# Side-chain changes in a minibinder against Derxia FlgN

The target was the FlgN protein from Derxia, or possibly one domain of it.

Target sequence: MTTPIARLLAQSARLVPQLHDVCARAATAKPDELEALALEHAGLTQSLAECIAEVRHAIAPMTLAEALARHALDHPDQARDSRGRDWVDALEDLRRANAIAGRVILQRLHLTQAMLRVVNEARGANDGGGFVDPSGGPFRRAGNGTGYSRAVA

Starting binder (71 residues): MKRKEIIAMLRLIVKLLKEAKKTGMSPSQQKFLKWLLDLFRFNFELEKELNPEPPPDPTPEDPVIEAVKEI

The site was largely helical. Binder helix 1 lay against a hydrophobic patch at target M115, V118 and V119. Helix 2 ran from target L34 and L109, past H41 and N98, to L91 and R56.

The structures were computed, and every statement about binding is an inference from them, with no measurement behind it. Each mutant was compared with the template, meaning the best design up to that point.

## M25->T, L39->S and L50->K

Loop residue M25 touched target M115. In helix 2, L39 lay against target H41 and N98, and L50 against L91 and E92. The mutant was a much poorer predicted binder and could not be placed reliably. Each change put a polar group at a packing position, probably costing hydrophobic contact.

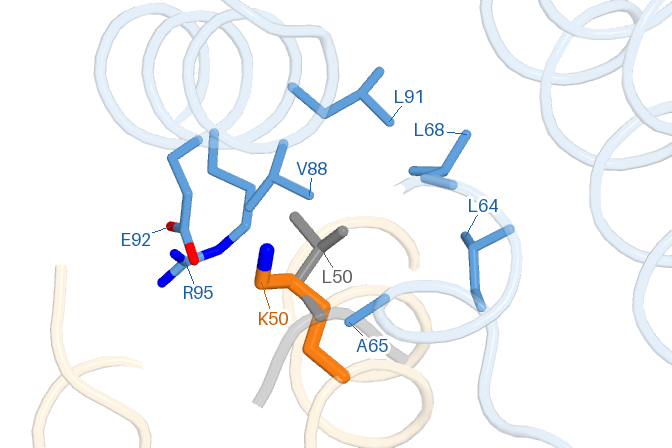
L50->K overlaid on the template's pose near target L91, E92 and R95, with the old side chain gray, the new one orange and target residues blue. Throughout, dashed lines are the polar contacts of just the one model drawn; the text counts only contacts that most of the models share.

## M9->F and L12->F

In helix 1, M9 grazed target R103 and L106, while L12 rested on V118 and V119. Two phenylalanines gave a far poorer predicted binder. The binder moved, with F12 meeting target V119 and A122 and F9 only brushing L106. The rings may have been too bulky for the original arrangement.

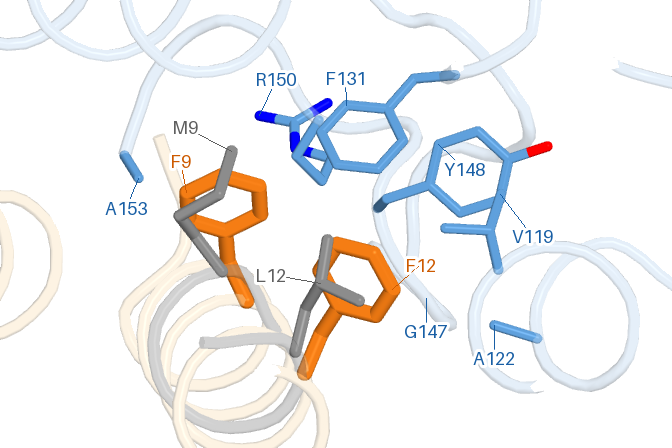
M9->F and L12->F with target V119, A122 and F131.

## L12->N and N43->F

L12 contacted the target's V118 and V119, and N43 in helix 2 hydrogen-bonded to target N98 and the R95 backbone. This pair made a much poorer predicted binder. In an altered pose, F43 packed against target L94, R95 and N98, but N12 had no lasting contact. Asparagine was plausibly too polar for the valine patch.

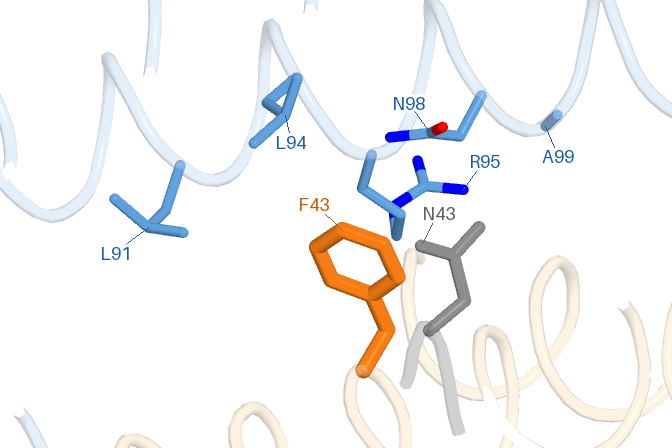
N43->F with target L94, R95 and N98.

## N43->Y, L46->Y and N51->Q

N43 bonded to target R95 and N98, nearby L46 lay on target L91 and R95, and loop residue N51 hydrogen-bonded to target E92. The result was a far poorer predicted binder with no dependable pose. Tyrosines on successive helical turns may have crowded the interface.

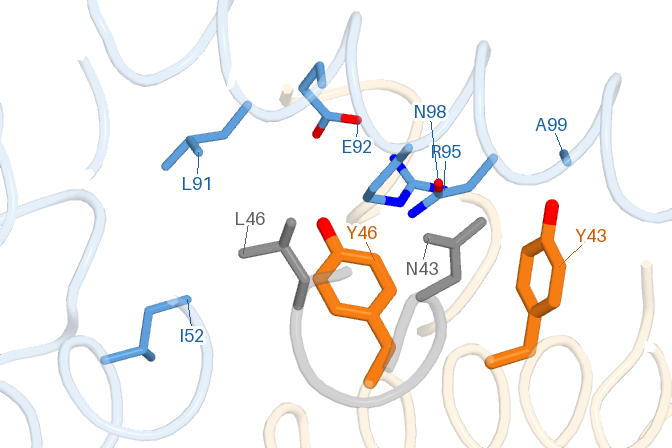
N43->Y and L46->Y overlaid on the template's pose near target L91, R95 and N98.

## E49->F, L50->Y and P52->A

At the end of helix 2, E49 formed a salt bridge with target R56 and touched L64. L50 covered target L91 and E92, and loop residue P52 met T63. This mutant, too, was a much poorer predicted binder.

F49 reached target L8, I52 and V55, Y50 touched V88 and hydrogen-bonded to E92, and A52 made little contact. The added packing apparently did not offset the loss of the E49 bridge and binder N51's hydrogen bond, even though binder E45 now paired with target R56.

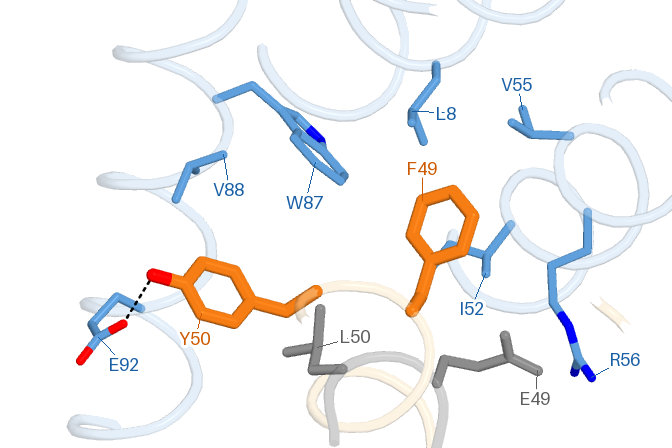
E49->F and L50->Y with target I52, R56, V88 and E92.

## K15->H, E19->D and L33->F

K15 and E19 in helix 1 both leaned on target V118, and L33 in helix 2 on L109. A far poorer predicted binder resulted. F33 kept its partner, but the pose moved and H15, D19 and binder L12 lost their contacts. The long lysine and glutamate chains had probably supplied nonpolar packing despite their charged tips.

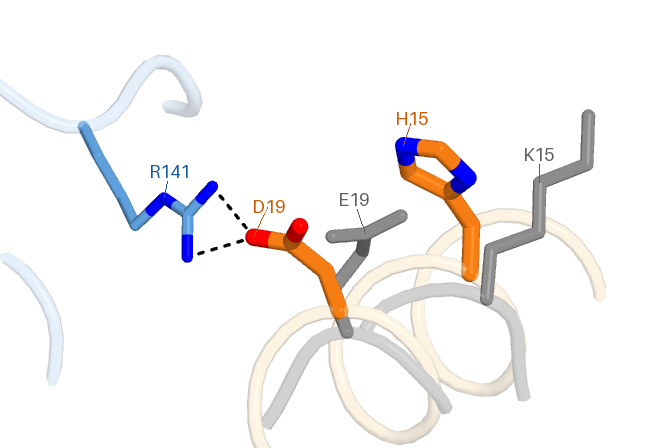
K15->H and E19->D near target R141, with the old binder overlaid on the new pose.

## F32->Y, E49->D and L50->A

F32 in helix 2 contacted target L34, E35, A38 and L109. E49 paired with target R56, and L50 touched L91 and E92. Together the changes produced a much poorer predicted binder. After a shift in pose, Y32 retained only target L34 and L109, D49 kept the salt bridge, and A50 disengaged. Preserving the charge seemingly could not make up for lost packing.

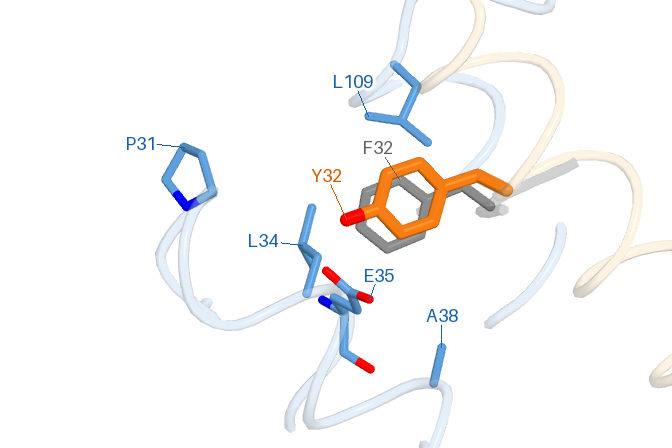
F32->Y with target L34, E35, A38 and L109.

## L12->E and N43->G

L12 sat on target V118 and V119, while N43 hydrogen-bonded to R95 and N98. The mutant was a far poorer predicted binder. G43 made scant contact, E12 bonded to target H110, and binder K15 and L16 came away from V118. A carboxylate likely suited that hydrophobic patch badly.

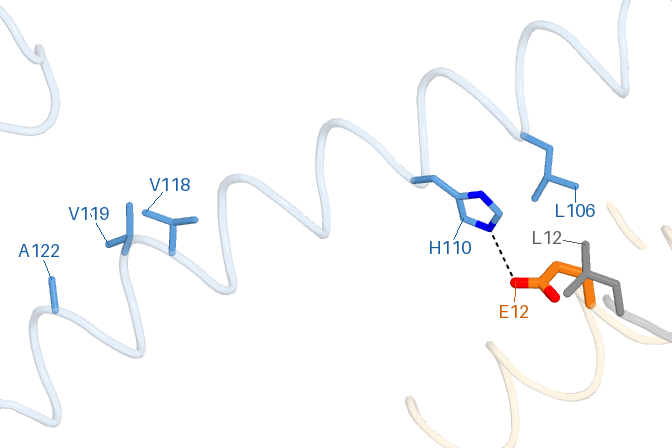
L12->E with target H110, V118 and V119.

## M1->Y and I6->T

Terminal M1 touched target A99 and R103 and made a backbone hydrogen bond with R95, which I6 in helix 1 only grazed. As a predicted binder, the mutant was about equal to the template, which was retained. Y1 kept just the hydrogen bond and T6 had no steady partner, suggesting that these side chains contributed little.

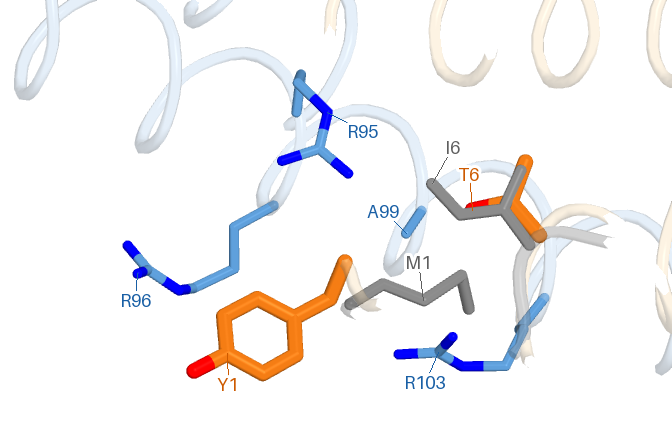
M1->Y and I6->T with target R95, A99 and R103.

## L39->F, F40->L and L46->E

Along helix 2, L39 met target H41 and N98, F40 met A99 and G102, and L46 met L91 and R95. These changes yielded a much poorer predicted binder whose position was uncertain. Placing a charge against target L91 may have hurt, as may swapping the ring and the leucine.

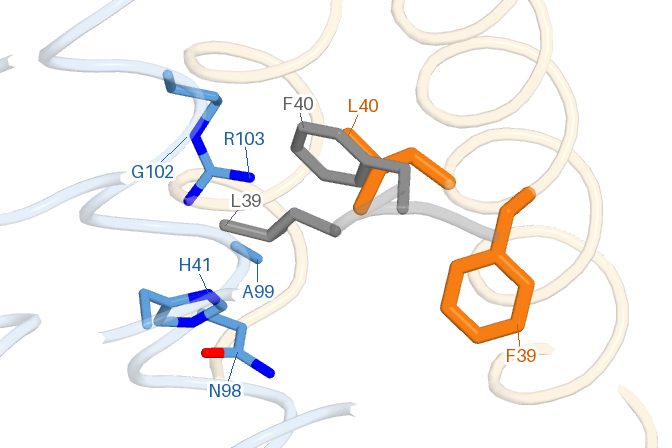
L39->F and F40->L overlaid on the template's pose near target H41, N98 and G102.

## W35->F, D38->Q and N43->G

In helix 2, W35 packed against target A38, H41 and I105 and hydrogen-bonded to H41. D38 had no steady partner, and N43 bonded to target R95 and N98. The mutant was a better predicted binder and became the template.

In the adjusted pose, F35 kept the tryptophan's packing partners and added target A26, L34 and L37. Q38 hydrogen-bonded to target H41 and T45, while G43 only skimmed N98. Binder T23 gained target A114 and M115.

The smaller ring probably seated more deeply, while glutamine reached polar partners that aspartate had missed. No change was isolated, but N43's hydrogen bonds were evidently dispensable here.

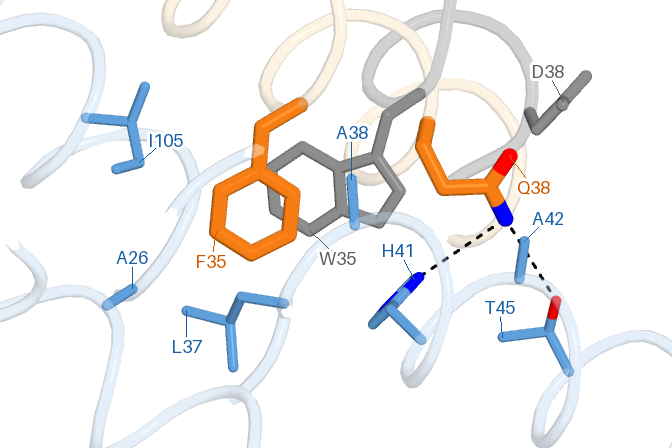
W35->F and D38->Q with target A26, L37, H41, T45 and I105.

## L46->N and L50->Q

In the new template, L46 packed against target L91, L94 and R95, and L50 against L91, E92 and R95. The two amides made a far poorer predicted binder, with no reliable placement. Both leucines had covered target L91, a role for which polar side chains were probably unsuited.

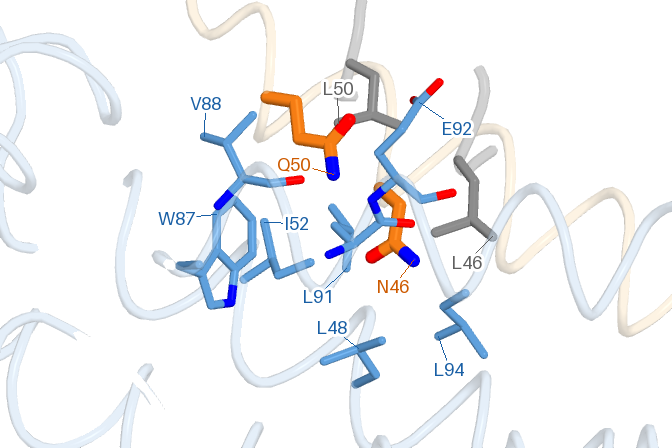
L46->N and L50->Q overlaid on the template's pose near target L91, E92 and L94.

## M9->R, L12->R and L50->Q

M9 now touched target F139, and L12 touched V119, R123 and F139. L50 lay on target L91, E92 and R95. The outcome was a much poorer predicted binder. The pose changed, neither arginine held a contact, and Q50 barely reached the target. Positive charge beside hydrophobic residues and target R123 may have displaced helix 1.

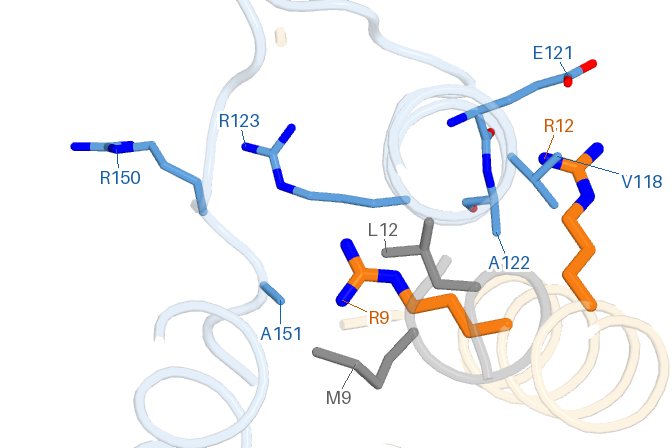
M9->R and L12->R near target V118, A122 and R123, with the old binder overlaid on the new pose.

## S28->E and Q38->T

Near the start of helix 2, S28 grazed target P31. Q38 hydrogen-bonded to target H41 and T45 and touched A42. This pair gave a better predicted binder, and both changes were carried forward.

E28 packed against target P31. T38 kept the bond to target H41 and touched A38, giving up T45 and A42. Binder F35 gained target V22, and binder F40 gained L106. The compact threonine may have let the helix settle closer, although the longer glutamate could also account for the improvement.

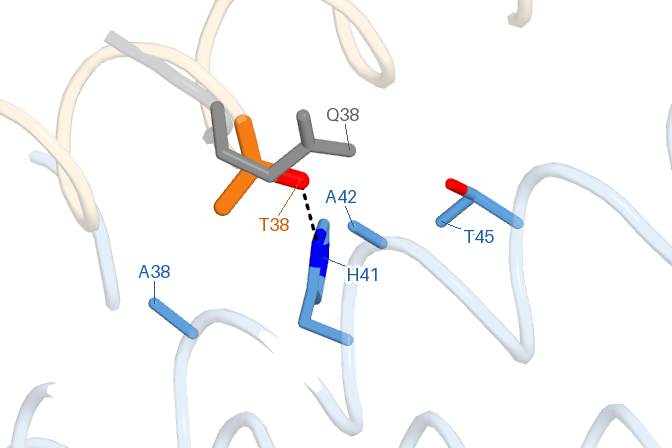
Q38->T with target A38, H41, A42 and T45.

## L36->Y, T38->Q and L39->I

In mid-helix 2, L36 covered target G102, I105 and L106, T38 bonded to H41, and L39 packed against H41, A101 and I105. The mutant was a poorer predicted binder. Q38 regained the bond to target T45, but Y36 and I39 both lost I105, and binder F35 lost V22. Close nonpolar fit seemed to matter more than the extra hydrogen bond.

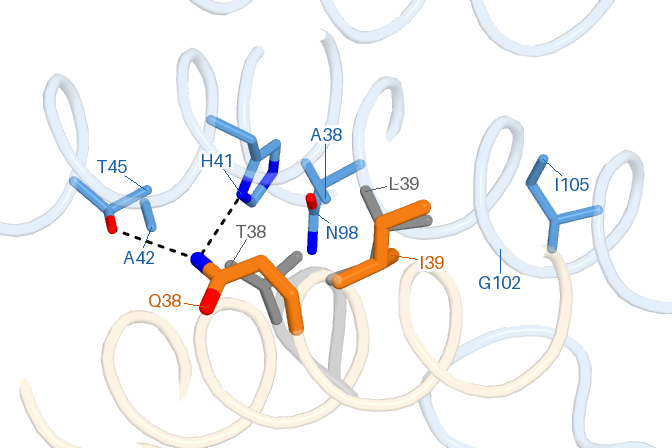
T38->Q and L39->I with target H41, T45, N98 and I105.

## E5->A, L16->Q and L36->Y

In helix 1, E5 touched target P134 and L16 spanned M115, V118 and V119. L36 lay on target G102, I105 and L106. This combination was a far poorer predicted binder. The pose moved, A5 made little contact, Q16 kept only target M115, and Y36 again missed I105. Binder L12, K15 and E19 lost the target valines, suggesting that L16 had helped anchor its helix.

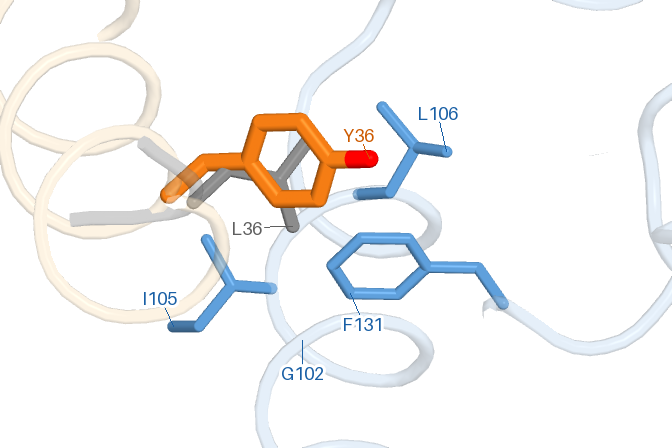
L36->Y with target G102, I105 and L106.

## The best design and the target's preferences

The best design carried S28->E, W35->F, D38->T and N43->G. It was a much better predicted binder than the starting design, and its interface was modelled with confidence.

Final sequence: MKRKEIIAMLRLIVKLLKEAKKTGMSPEQQKFLKFLLTLFRFGFELEKELNPEPPPDPTPEDPVIEAVKEI

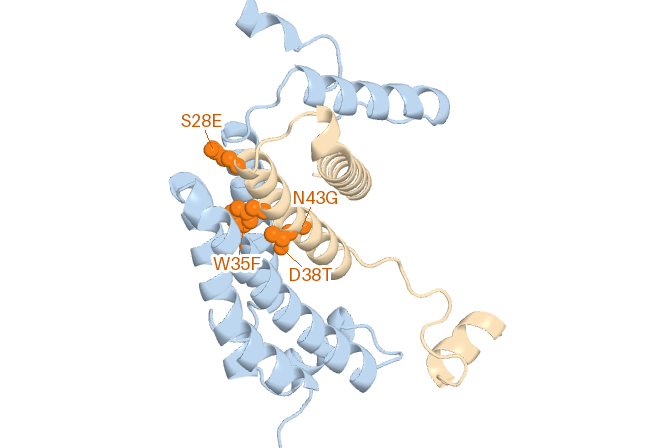
The final complex, with the target pale blue, the binder pale orange and side chains that differ from the start as orange spheres.

Because changes were always combined, preferences at single positions remain inferences. On helix 1, the predictions favored leucines at 12 and 16 against the target's M115, V118 and V119 patch, supported by long side chains at 15 and 19.

On helix 2, they favored phenylalanines at 32, 35 and 42 (the last never varied), with leucines at 36 and 39 beside target I105 and at 46 and 50 over target L91. The preferred polar contacts were threonine at 38 with target H41 and glutamate at 49 with target R56. Glutamate at 28 and glycine at 43 fitted this arrangement.

The predictions argued against polar, charged or aromatic replacements for those leucines, and against gaining a hydrogen bond at the expense of their packing.